# Side-chain substitutions in a minibinder against a palmitoyl-protein hydrolase

A binder for this site on a eukaryotic palmitoyl-protein hydrolase must cover nonpolar side chains spread over helices, strands and loops, while finding partners for the polar groups it shields from water. The starting design, an 82-residue minibinder, meets this surface with its second and third helices and the loop between them.

Target sequence: MEQTESYPVQLYIYDMSRGMARQLSPLMLGRQLDGIWHTAIVIHGKEFFFVGQGINNCPPGSTPLGQPGSVVDLGSTEVSAELFMEYLMSLAVSTYGRDTYNLFEHNCNTFSDEVAQFLTGKKIPSYITDLPSEVLST

Starting binder sequence: MDELEKENVRLYRKLSPKSKYIAVVLAIQLMPFLFLNQPNPNIKMIVPDGEPPEEIYEFIKNVFKENLRDVLKLLLEKDANQ

Modelled complex:
Amino acid sequence: MEQTESYPVQLYIYDMSRGMARQLSPLMLGRQLDGIWHTAIVIHGKEFFFVGQGINNCPPGSTPLGQPGSVVDLGSTEVSAELFMEYLMSLAVSTYGRDTYNLFEHNCNTFSDEVAQFLTGKKIPSYITDLPSEVLST
Amino acid sequence: MDELEKENVRLYRKLSPKSKYIAVVLAIQLMPFLFLNQPNPNIKMIVPDGEPPEEIYEFIKNVFKENLRDVLKLLLEKDANQ
């Protein structure tokens, strides 16, 4: 009856530069970049992310990247673990399959953004998805 | 060093100092390909394609190198336009 109401959705944010972008970018670019971002969606007790081999999952915080630098609350969803897996399988054979990775159009952060919108209707913070184009416009 | 790596080194060396830094930033943006795409018992694919583990890791290394080449060519074009 009230078995599956809502599930929390989090965004794990990792700075792949480990603080170096913040230190070097004012000198090297003449503008501030606060990090170089990788993201993952955490729901149903698992961390989900897209890299070149496709869509992956692991226990939260269990990749070689360790703990995320920050965690953003994206709200909640009524999407069950079973429905979410079906959704991810459909992405994996279509828009987020192998050989679809593109640094600007189809990357780990565009995946997290699309999944966040599916689960909660919300986008991830735009400073994450905007970084490649902002760096190029400098 | 394979031919794609050699080409990427040649392209990088032609870049302006600012474009070299941009190339490094964008290469770091690509680093999850290499770092998270190694054998790890914690990481599971959603849809396995049945490929052997060695072949998939070499495949992903090439995808990284191809994305990097595209970035380097774009930055060279940007440098040529001032």

All structures, and every shift toward stronger or weaker binding, are computational predictions that no measurement has confirmed. Each variant carries script-chosen substitutions in the binder and is compared with the parent, the best design so far.

## Leu75 to Val

Changing Leu75 to Val in helix 3 leaves the prediction about level. Leucine rests against target Leu136, which the shorter valine only grazes. Binder Lys78 picks up contact with Leu136, perhaps compensating. The starting design remains the parent.

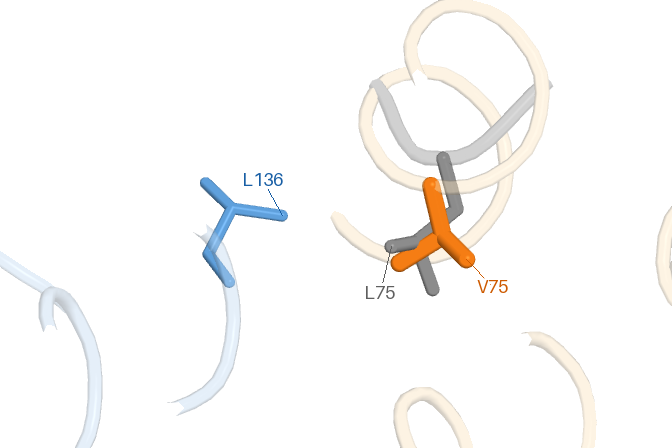
Leu75 to Val beside target Leu136, with the old side chain gray, the new one orange and the target blue. Here and below, any dashes link polar atoms that lie close in one sampled model; the text follows the consensus of the predictions, so the two can differ.

## Phe35 to Met

Phe35 to Met, in helix 2, brings no appreciable predicted change and is not kept. The ring lies against target Pro64 and Leu65, whereas methionine retains only Leu65. A flexible nonpolar chain seems an adequate replacement here.

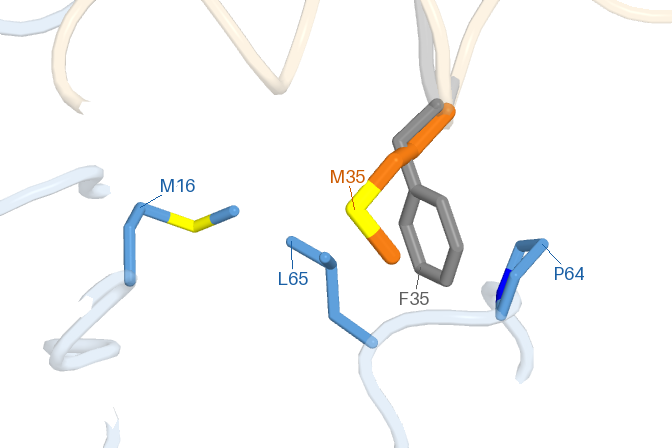
Phe35 to Met with target Met16, Pro64 and Leu65.

## Met45 to His

The loop variant Met45 to His roughly ties with the parent in the prediction. Methionine contacts target Gln53; histidine also meets Gly54 and hydrogen-bonds to Asn56 and the backbones of Gln53 and Ile55. These bonds may only repay the cost of displacing water. The parent is unchanged.

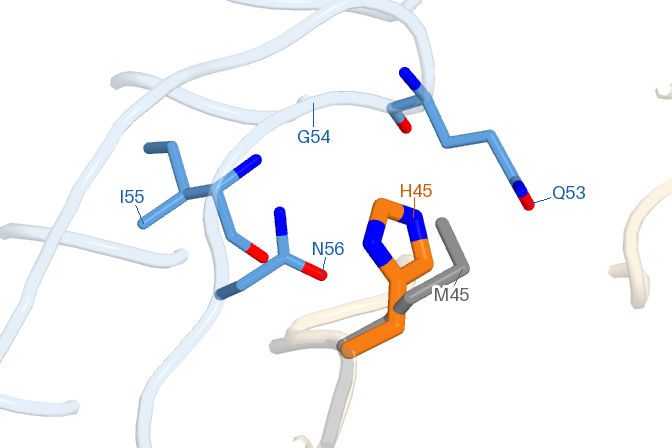
Met45 to His with target Gln53, Gly54, Ile55 and Asn56.

## Leu74 to Arg

Leu74 to Arg, in helix 3, comes out ahead in the prediction and becomes the parent. Leucine reaches target Phe104, while arginine spans both Phe104 and Leu136. Its long side chain plausibly covers this nonpolar patch while leaving the charged tip accessible to water.

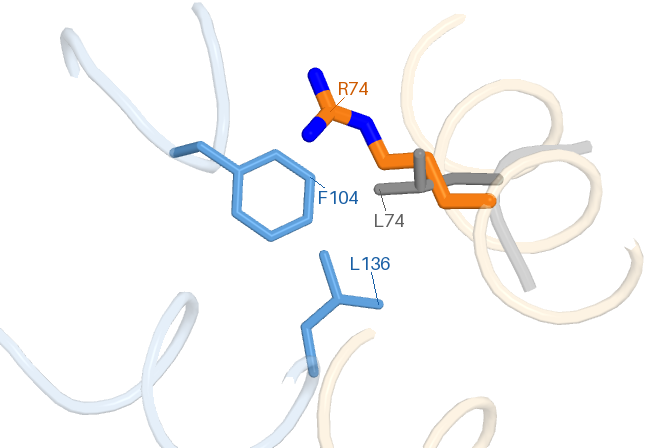
Leu74 to Arg with target Phe104 and Leu136.

## Met31 to Tyr and Val63 to Leu

Combining Met31 to Tyr in helix 2 with Val63 to Leu in helix 3 gives a predicted loss. Tyrosine firms up a marginal contact with target Met16, while position 63 shifts from target Tyr101 to Gly52. Binder Leu36 loses target His38 and Leu65, suggesting that added bulk unsettles helix 2. Neither substitution is kept.

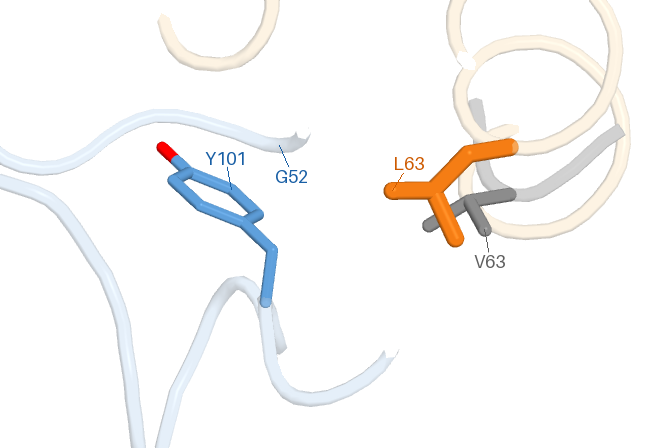
Val63 to Leu with target Gly52 and Tyr101.

## Phe35 to Tyr and Arg74 to Ala

With Phe35 to Tyr and Arg74 to Ala, the variant falls behind in the prediction and is set aside. Phe35 only skims target Pro64 and Leu65 in this parent, and tyrosine settles against Met16 and Leu65. Alanine gives up target Phe104 and scarcely reaches Leu136. That truncation may outweigh the tyrosine contacts, although the effects are not separated.

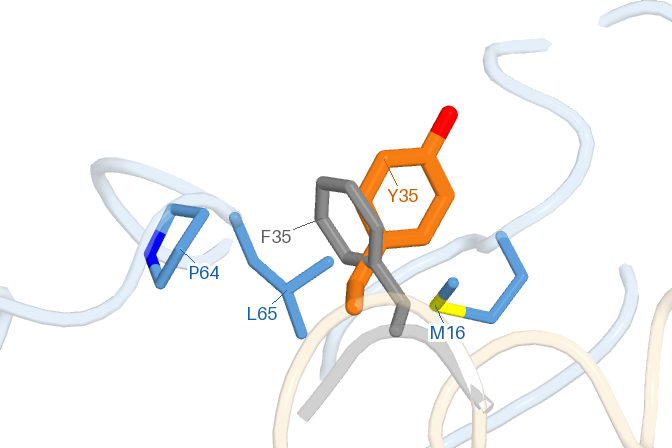
Phe35 to Tyr with target Met16, Pro64 and Leu65.

## Tyr21 to Phe and Leu75 to Phe

Tyr21 to Phe in helix 2, together with Leu75 to Phe, produces a large predicted loss. Removing the hydroxyl ends hydrogen bonding to target Ser25, though the ring stays against Leu24, Met28 and Leu29. Binder Phe75 reaches target Val135 as well as Leu136, while binder Val25 and Leu26 lose target Val135 and Pro132, respectively. Crowding is possible, but neither substitution can be blamed alone. The parent stands.

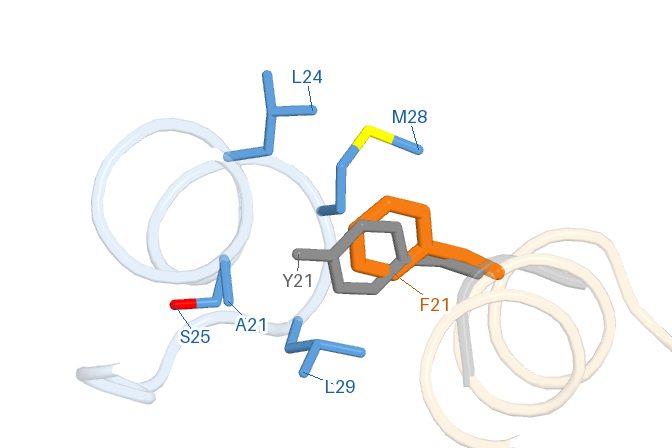
Tyr21 to Phe with target Leu24, Ser25, Met28 and Leu29.

## Leu30 to His

Leu30 to His, in helix 2, comes out behind in the prediction and is dropped. Histidine preserves leucine's contacts with target Tyr101 and Leu103 and adds a hydrogen bond to Tyr101, but binder Gln29 loses its bond to the backbone of target Trp37. The site appears to suit an aliphatic chain better than a polar ring.

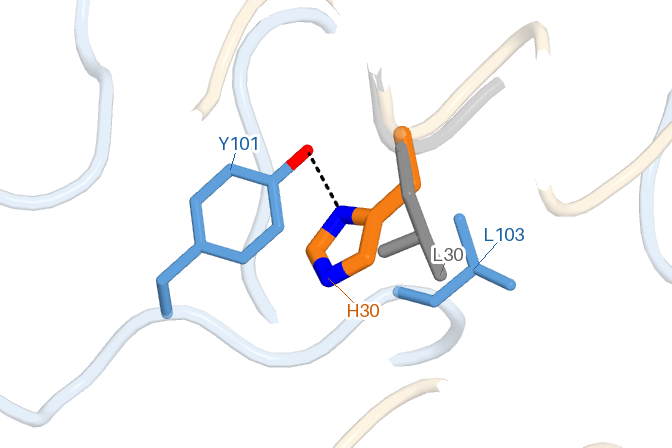
Leu30 to His with target Tyr101 and Leu103.

## Leu26 to Met and Leu30 to Phe

Pairing Leu26 to Met with Leu30 to Phe, a turn apart in helix 2, yields a predicted loss. Methionine keeps target Leu103 and Pro132 and adds Phe104, Val135 and Leu136; phenylalanine keeps Tyr101 and Leu103. Binder Arg74 loses target Leu136, so the wider coverage may come at a neighbor's expense. Both leucines stay.

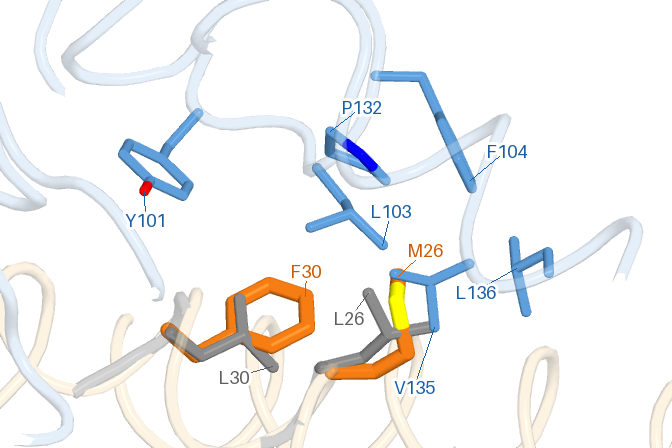
Leu26 to Met and Leu30 to Phe with target Tyr101, Leu103, Phe104, Pro132, Val135 and Leu136.

## Ile22 to Leu and Arg74 to Asn

Ile22 to Leu in helix 2, made with Arg74 to Asn, puts the variant behind in the prediction. Position 22 still meets target Leu29 and Val135, while asparagine holds target Leu136 but misses Phe104. Shorter reach at position 74 could contribute, as could the altered branching at position 22. Neither is carried forward.

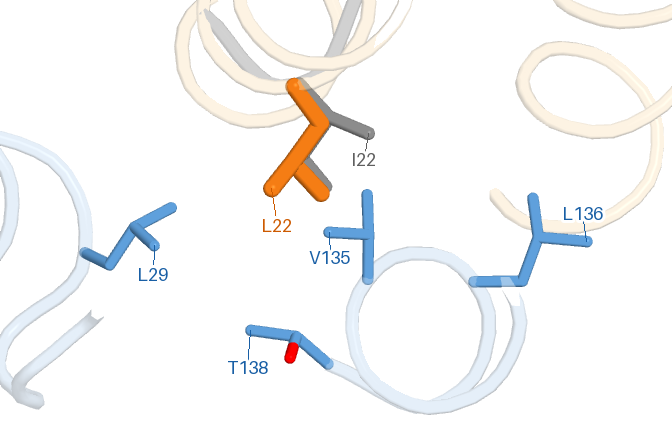
Ile22 to Leu with target Leu29, Val135, Leu136 and Thr138.

## Leu26 to Ile

Changing Leu26 to Ile gives a predicted loss, so leucine stays. The isomer keeps target Leu103 but trades Pro132 for Leu136, and binder Val63 and Val71 lose target Tyr101 and Phe104, respectively. Since size is conserved, branching next to the backbone probably makes the poorer fit.

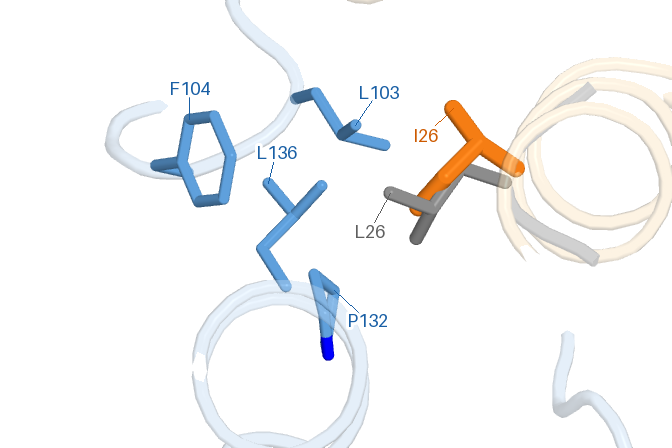
Leu26 to Ile with target Leu103, Phe104, Pro132 and Leu136.

## Phe35 to Asn and Asn67 to Leu

The variant with Phe35 to Asn and Asn67 to Leu comes out behind in the prediction and is discarded. Position 35 exchanges faint contacts with target Pro64 and Leu65 for a faint one with Met16. In helix 3, Leu67 still meets target Tyr101 but cannot reproduce asparagine's hydrogen bond to the Leu103 backbone, which may account for part of the loss.

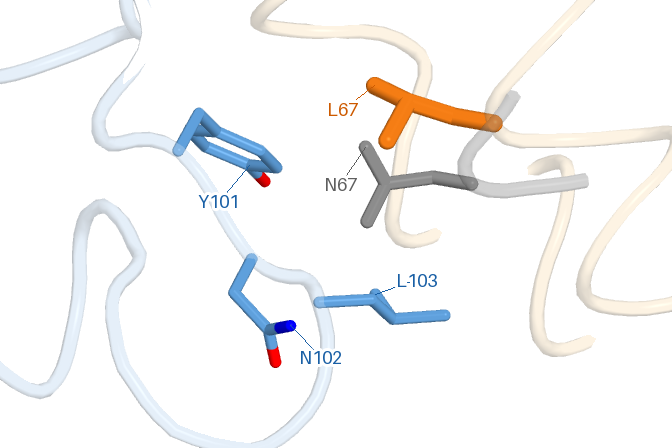
Asn67 to Leu with target Tyr101, Asn102 and Leu103.

## Asn67 to Glu and Val71 to Phe

Asn67 to Glu and Val71 to Phe, both in helix 3, leave the variant far behind in the prediction. Glutamate finds no lasting partner, forfeiting target Tyr101 and the bond to Leu103, while position 71 moves from target Phe104 to Leu136. Loss of the amide donor and added bulk could both loosen this region. The parent is retained.

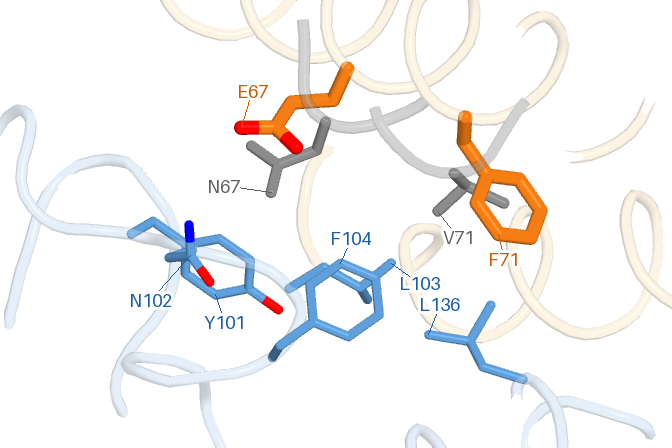
Asn67 to Glu and Val71 to Phe with target Tyr101, Leu103, Phe104 and Leu136.

## Tyr21 to Arg

Tyr21 to Arg delivers a predicted gain and joins Arg74 in the parent. Arginine gives up tyrosine's contacts with target Leu24, Ser25 and Leu29, stays against Met28 and hydrogen-bonds to its backbone. Nearby, binder Val25 gains target Leu29, and binder Leu26 gains target Leu136. The new bond may seat helix 2 more favorably, and the Ser25 bonds appear replaceable.

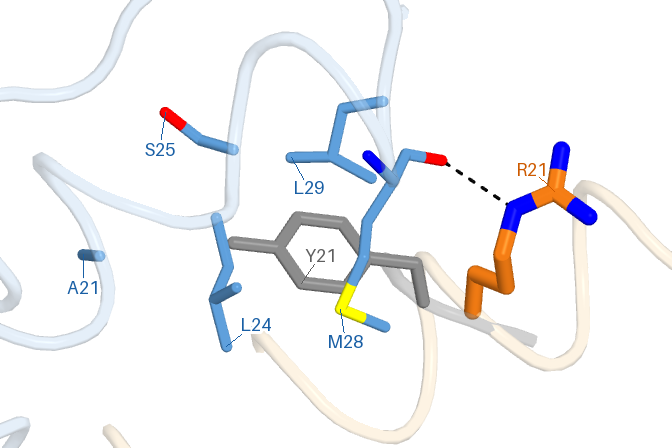
Tyr21 to Arg with target Leu24, Ser25, Met28 and Leu29.

## Phe33 to Ile and Asn37 to Gly

Together, Phe33 to Ile and Asn37 to Gly in helix 2 come out ahead in the prediction, and both are kept. Isoleucine maintains the ring's contacts with target Gly52 and Tyr101. Asparagine leans on target Val51 and Gln53, whereas glycine hydrogen-bonds to Gln53 through its own backbone. Smaller residues may allow a closer approach, though their separate contributions are unknown.

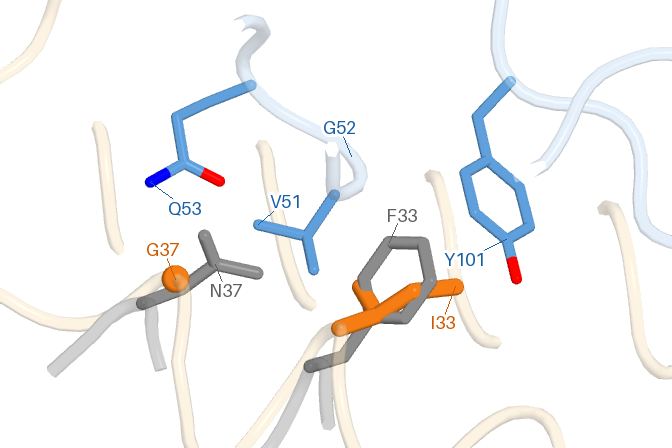
Phe33 to Ile and Asn37 to Gly with target Val51, Gly52, Gln53 and Tyr101.

## Leu30 to Arg

Leu30 to Arg causes a large predicted loss and is not adopted. Arginine leaves target Tyr101 and Leu103 and merely brushes Phe104. Binder Leu26 and Gln29 also lose target Leu103, suggesting that a charge which resists burial disturbs the surrounding cluster.

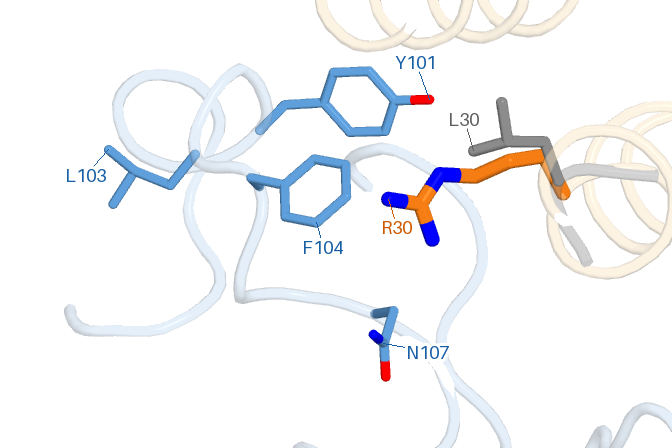
Leu30 to Arg with target Tyr101, Leu103, Phe104 and Asn107.

## Asp49 to Thr and Ile60 to Ser

Asp49 to Thr in the loop, with Ile60 to Ser in helix 3, gives a predicted gain, and both are carried forward. Aspartate has no persistent target contact, and threonine only grazes target Arg98. Serine replaces isoleucine's glancing contact with target Gln53 with a hydrogen bond. A hydroxyl plausibly suits that amide better, but neither substitution is tested alone.

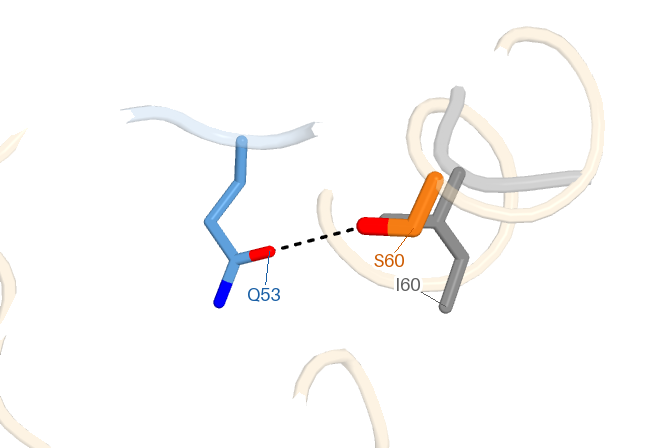
Ile60 to Ser with target Gln53.

## The resulting design and what the target favors

The best design combines Tyr21 to Arg, Phe33 to Ile, Asn37 to Gly, Asp49 to Thr, Ile60 to Ser and Leu74 to Arg. It comes out far ahead of the start in the prediction, with a confidently modelled interface.

Final binder sequence: MDELEKENVRLYRKLSPKSKRIAVVLAIQLMPILFLGQPNPNIKMIVPTGEPPEEIYEFSKNVFKENLRDVLKRLLEKDANQ

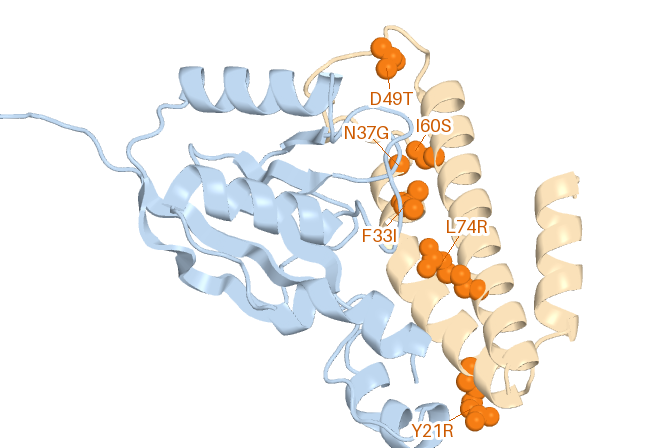
The final complex, with the target pale blue, the binder pale orange and side chains that differ from the start as orange spheres.

The predictions favor an aliphatic center on helix 2, with binder Leu26 and Leu30 covering target Tyr101, Leu103 and Pro132. Binder Gln29 bonds to the backbone of target Trp37, binder Leu36 sits among target His38, Phe49 and Leu65, and binder Lys44 and Ile46 pair with the target strand at Asn57 and Ile55. These supporting positions are never varied, so their importance is inferred from structure alone.

Around this center, the predictions favor arginine at binder position 21, reaching the backbone of target Met28, and at position 74, spanning target Phe104 and Leu136. Paired substitutions give less direct support for keeping binder Asn67, bonded to the target Leu103 backbone, and for small hydrogen-bonding residues, binder Gly37 and Ser60, beside target Gln53.

The predictions disfavor charge or a polar ring at binder position 30, isoleucine at 26 and, less certainly, aromatic bulk at 71 and 75. Extra contacts or hydrogen bonds do not by themselves ensure a predicted gain, so each side chain is best judged together with its effect on its neighbors.